Scientist: The target is a BrnT family toxin from Pseudomonadota, and its site is a stretch of beta sheet with neighboring loops. The design is an 82-residue minibinder.

Target: MRDFEWSTALILEDDRFDYGECRYRAMGYIGNRLHVVVFTPRGDAVHVISFRKANKREVKNYDQETQS

Starting binder: NTLSRDETIWAKILIVLQGIKVLIRAYRKDPKKGRRKLKRAAKMLLRRLKNFVKKNPDMSKEQRALAERVIQMIKDFLRLLQ

Structure prediction before any mutation:
Amino acid sequence: MRDFEWSTALILEDDRFDYGECRYRAMGYIGNRLHVVVFTPRGDAVHVISFRKANKREVKNYDQETQS
Amino acid sequence: NTLSRDETIWAKILIVLQGIKVLIRAYRKDPKKGRRKLKRAAKMLLRRLKNFVKKNPDMSKEQRALAERVIQMIKDFLRLLQ
């Protein structure tokens, strides 16, 4: 993913029971803009479901989780 | 659309980090409830991450540093549960 900063990314479990698979959100920066990668592990591979800019709530949550 | 190998290594380490955070949070809510389950889950996370590090000796220095920090976090949590 276009220089997505994995080293400082936060992961949250998204929705594991509605789809029969575990889904995760990685919130991480590309440059100065927070983005969200939604993905699911399948075997040795990890499939990307969606990739988008983070919304205001997600930015606030990231800031709270990464302070101190 | 799949993650690269490098991104997959990051993601798998971060999934374990999320897992231990969930366990710590559950412990903080009710330290008396489900300690045996928490211990078992934490041991499973530790084993999974240690094995992942062994299977991926080519991971970057930064990835390895994160993995080792997560391993230590799980070990510290297991010590707390003793």

Colleague: Every structure and binding effect here is a computational prediction, not a measurement. The binder meets the site with its opening loop and first helix. Each variant is made from, and compared with, the template, meaning the best design so far.

Scientist: In the binder's first helix, Lys21 only grazes target Leu10. What does Lys21Val do?

Colleague: It is predicted to destabilize the complex. Valine makes no lasting target contact, and its branched side chain may suit the helix less well.

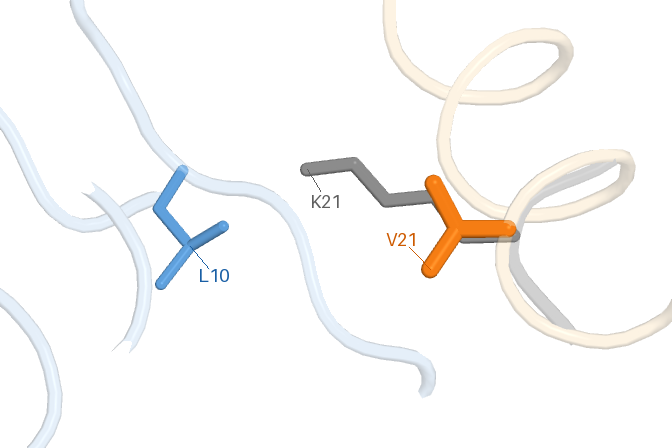
Lys21Val near target Leu10, with the old side chain gray, the new one orange and target residues blue. In every panel, a dashed line is a polar contact in that particular model; the discussion ignores those that don't recur across predictions.

Scientist: Binder Trp10, in that helix, rests against target Trp6 and Ser7. How about Trp10His?

Colleague: The prediction is a less stable complex. Histidine keeps both partners, but its smaller, more polar ring probably buries less surface.

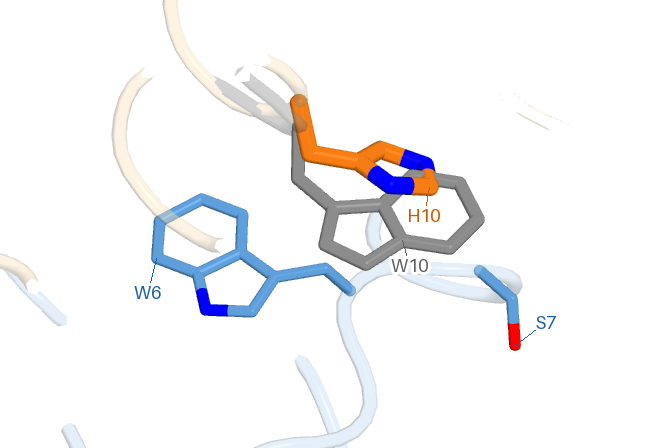
Trp10His beside target Trp6 and Ser7.

Scientist: The binder's loop residue Thr2 touches target Val46 and His47, and its helical Leu14 touches target Ile11. What about Thr2Val with Leu14Thr?

Colleague: Together they are predicted to destabilize the complex greatly, leaving no reliable placement for the binder. Polar threonine may serve Ile11 poorly, but neither mutation is isolated.

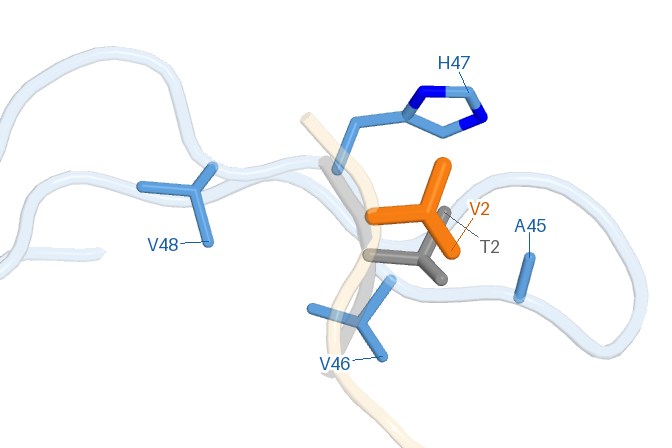
Thr2Val with target Ala45, Val46, His47 and Val48.

Scientist: Binder Ile15 reaches from the helix to target Ile11, Tyr24 and Phe39. And Ile15Phe?

Colleague: Strong destabilization is predicted, and the binding geometry becomes uncertain. The rigid ring may be too bulky for this hydrophobic patch.

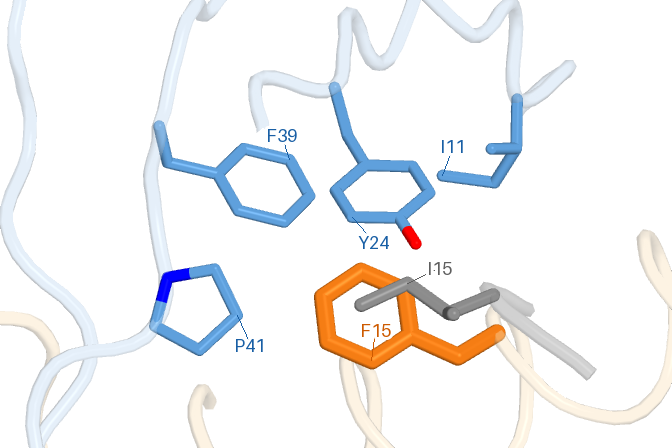
Ile15Phe among target Ile11, Tyr24, Phe39 and Pro41.

Scientist: Suppose Thr2Trp, beside target Val46 and His47, comes with Trp10Asn, beside target Trp6 and Ser7?

Colleague: That pair is predicted to destabilize the complex. Binder Trp2 adds target Arg42 and Ala45, and binder Leu14 gains target Trp6, but Asn10 loses Ser7. Removing the large ring at position 10 may outweigh the gains.

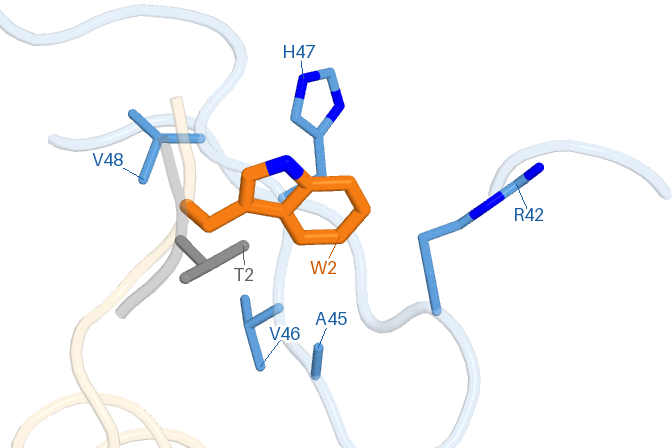
Thr2Trp with target Arg42, Ala45, Val46 and His47.

Scientist: In the binder's loop, Leu3 nestles against target Trp6, Val46 and Val48, and hydrogen-bonds with Val46 backbone to backbone. What follows from Leu3Tyr?

Colleague: A much less stable complex is predicted, with no dependable arrangement. Tyrosine may crowd the site and disturb the backbone pairing.

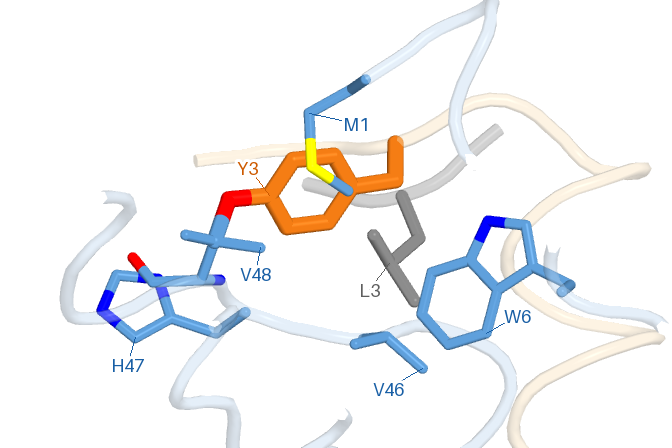
Leu3Tyr near target Trp6, Val46 and Val48.

Scientist: Back at binder Leu14, against target Ile11, what does Leu14Val do alone?

Colleague: It is predicted to destabilize the complex. Valine touches target Trp6 as well as Ile11, but binder Glu7 loses its hydrogen bond to the target's Met1 backbone. The shorter, branched side chain may shift how the helix sits.

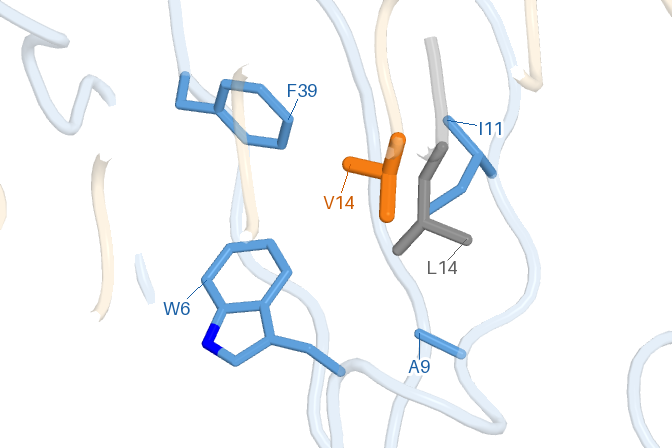
Leu14Val with target Trp6, Ala9, Ile11 and Phe39.

Scientist: How about Leu3Lys with Leu14Gln, replacing the leucines that cover target Trp6, Val46, Val48 and Ile11?

Colleague: The predicted destabilization is large, and the binder cannot be placed with confidence. Burying charged or polar groups against those hydrophobic residues is probably costly, though each mutation's share is unknown.

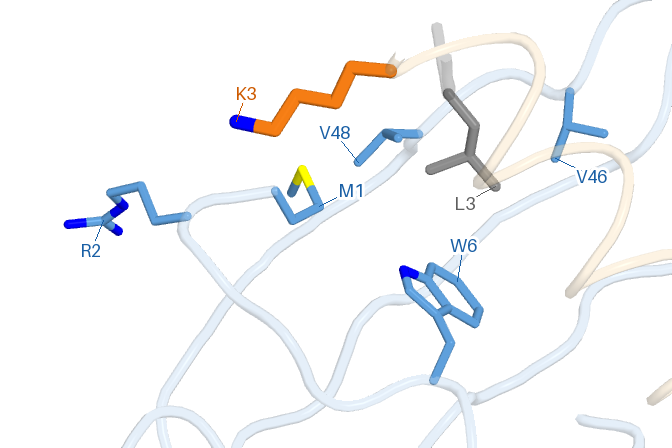
Leu3Lys, overlaid on the template's pose, near target Trp6, Val46 and Val48.

Scientist: On the binder's helix, Glu7 touches target Met1 and Trp6 and bonds to the Met1 backbone, while Ala11 meets target Trp6 and Phe39. What of Glu7Met with Ala11Asp?

Colleague: They are predicted to destabilize the complex severely, with no trustworthy geometry. Methionine cannot readily replace that hydrogen bond, and aspartate may bury a charge between aromatic rings. Either could be responsible.

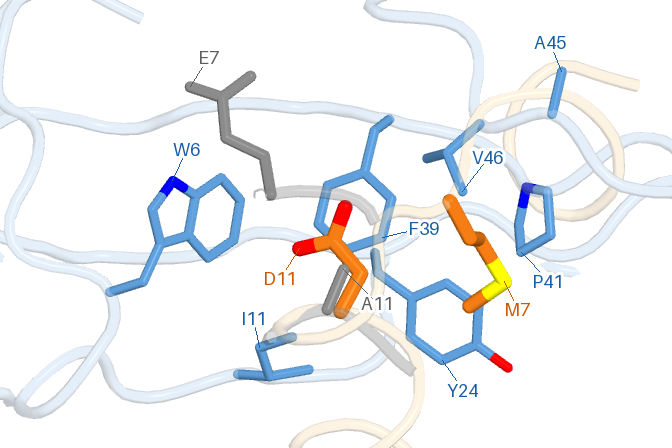
Glu7Met and Ala11Asp, overlaid on the template's pose, with target Trp6, Phe39 and Val46.

Scientist: Lys55, in the binder's second helix, has no persistent target contact. And Lys55Arg?

Colleague: Predicted stability is essentially unchanged, so the template stays. Arginine keeps the charge and likewise finds no steady partner.

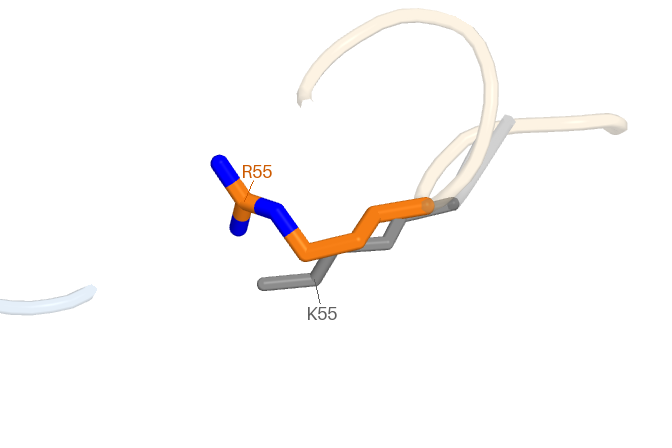
Lys55Arg, with no target residue close enough to draw.

Scientist: Binder Lys12, in the first helix, brushes target Gly43, Asp44 and Val46. What if Lys12Glu accompanies Leu3Met, at the contact with target Trp6, Val46 and Val48?

Colleague: This variant is predicted to destabilize the complex. Binder Met3 keeps the backbone bond but trades target Val48 for Met1 and Phe39, while Glu12 makes no lasting contact. Binder Glu7 also loses its bond to target Met1, and Ala11 its contact with target Trp6, suggesting a disturbed fit.

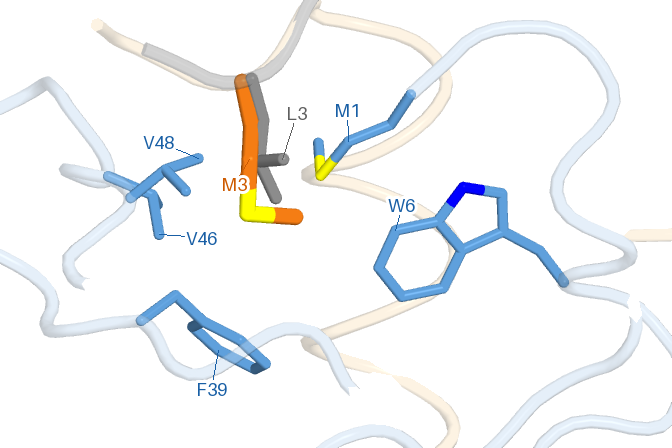
Leu3Met among target Met1, Trp6, Phe39, Val46 and Val48.

Scientist: What about Thr2Tyr, at target Val46 and His47, with Ile15Leu, at target Ile11, Tyr24 and Phe39?

Colleague: The pair is predicted to stabilize the complex, and both enter the template. Binder Tyr2 adds target Ala45, Leu15 retains Tyr24 and Phe39, and binder Leu14 gains target Ala9. Tyrosine may cover more of the strand and leucine may favor the helix, but their contributions cannot be separated.

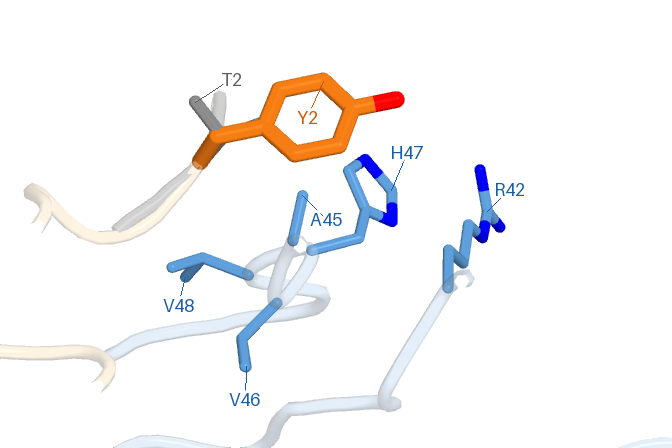
Thr2Tyr alongside target Ala45, Val46 and His47.

Scientist: In this template, the binder's helical Gln18 leans on target Ile11. What does Gln18Arg do?

Colleague: A more stable complex is predicted, so it is carried forward. Arginine keeps Ile11, reaches target Tyr24 and forms a salt bridge with target Asp15. Binder Arg25 also pairs with target Glu65. A long, positively charged side chain seems to suit this border between hydrophobic and acidic residues.

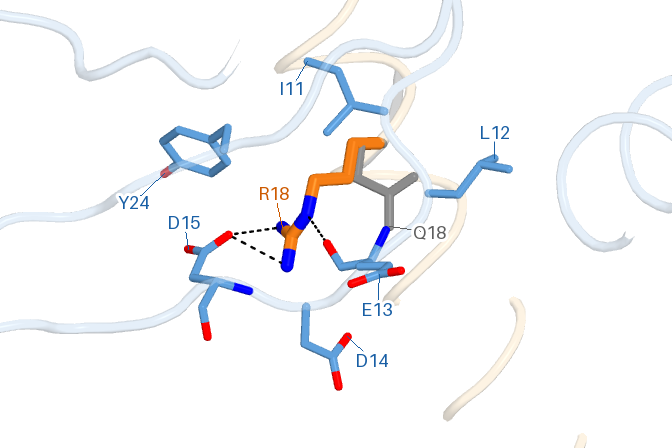
Gln18Arg with target Ile11, Asp15 and Tyr24.

Scientist: Binder Glu7 now hydrogen-bonds to target Trp6 and the Met1 backbone, and binder Lys12 to the target's Gly43 backbone. How do Glu7Lys and Lys12Asn fare together?

Colleague: They are predicted to destabilize the complex sharply. Lys7 still touches Trp6 and Asn12 skims target Val46, but those hydrogen bonds disappear. Their loss probably outweighs a new backbone hydrogen bond from binder Asn1 to target His47.

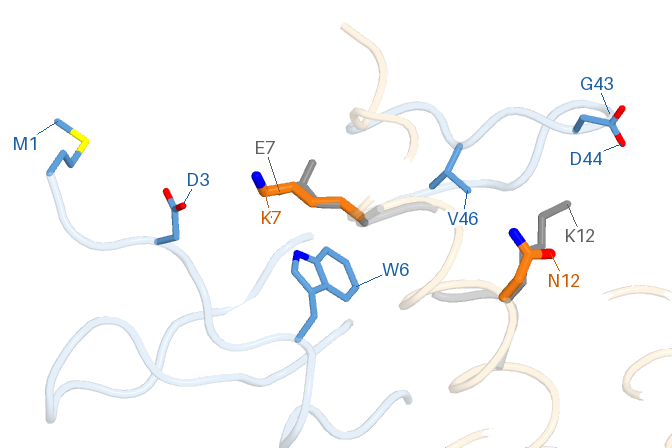
Glu7Lys and Lys12Asn near target Met1, Trp6, Gly43 and Val46.

Scientist: The binder's helical Thr8 sits against target Val46, and its Arg18 engages target Ile11, Asp15 and Tyr24. What about Thr8Pro with Arg18Tyr?

Colleague: Predicted stability falls steeply, and the binder's position becomes uncertain. Proline may distort the helix and tyrosine cannot form the salt bridge, so either might explain it.

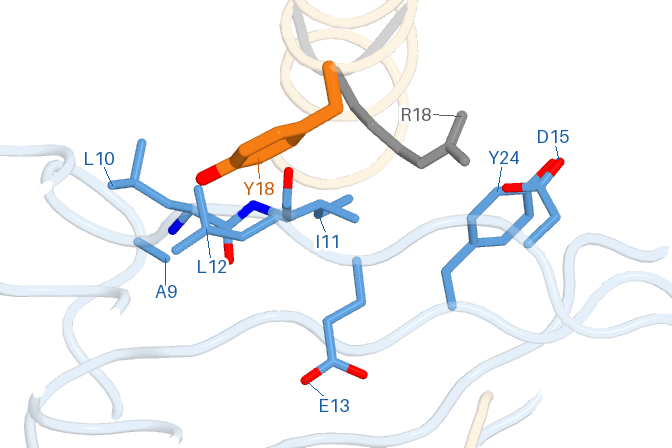
Arg18Tyr, overlaid on the template's pose, with target Ile11, Asp15 and Tyr24.

Scientist: And Thr8Ser, at target Val46, with Arg25Ile, where the first helix pairs with target Glu65?

Colleague: The complex is predicted to be about as stable, and neither mutation is kept. Ser8 only grazes Val46, and Ile25 has no steady partner. Binder Arg18 leaves target Tyr24 but gains a salt bridge with target Glu13, while binder Lys12 bonds to the target's Asp44 backbone. Gains and losses may cancel.

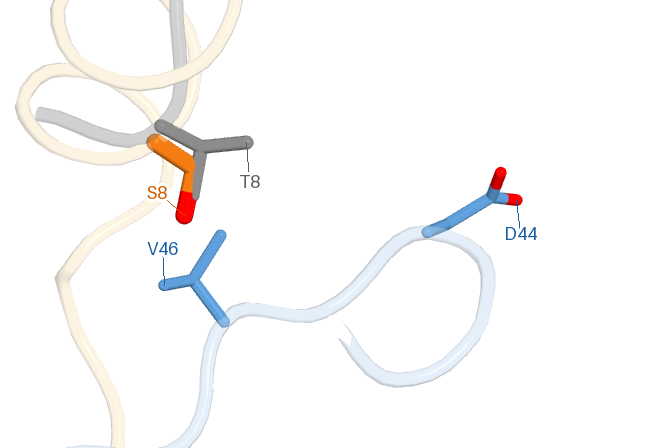
Thr8Ser beside target Asp44 and Val46.

Scientist: Which design comes out best overall?

Colleague: The one carrying Thr2Tyr, Ile15Leu and Gln18Arg, which together are predicted to stabilize the complex greatly over the start, with a confidently modelled interface.

Final binder: NYLSRDETIWAKILLVLRGIKVLIRAYRKDPKKGRRKLKRAAKMLLRRLKNFVKKNPDMSKEQRALAERVIQMIKDFLRLLQ

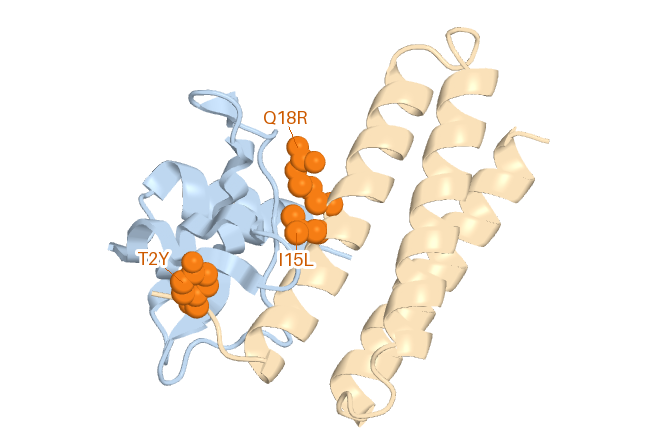
The final complex, with the target pale blue, the binder pale orange and side chains changed from the start as orange spheres.

Scientist: So what does this target want from a binder?

Colleague: The predictions favor an opening loop whose backbone pairs with target Val46 and Val48, then a helix covering target Trp6, Ile11, Tyr24 and Phe39. On the binder, that means closely fitted hydrophobic side chains: leucine at 3 and 14, tryptophan at 10, probably a small residue at 11, and leucine at 15 together with tyrosine at 2. Around these, they favor hydrogen bonds from binder Glu7 and Lys12, and arginine at 18 facing the target's acidic loop. The salt bridge from binder Arg25 appears replaceable.

They disfavor aromatic rings at 3 or 15, smaller residues at 10 or 14, and valine at 21. Charges in the hydrophobic center and proline in the helix also look risky, though that evidence comes only from paired mutations.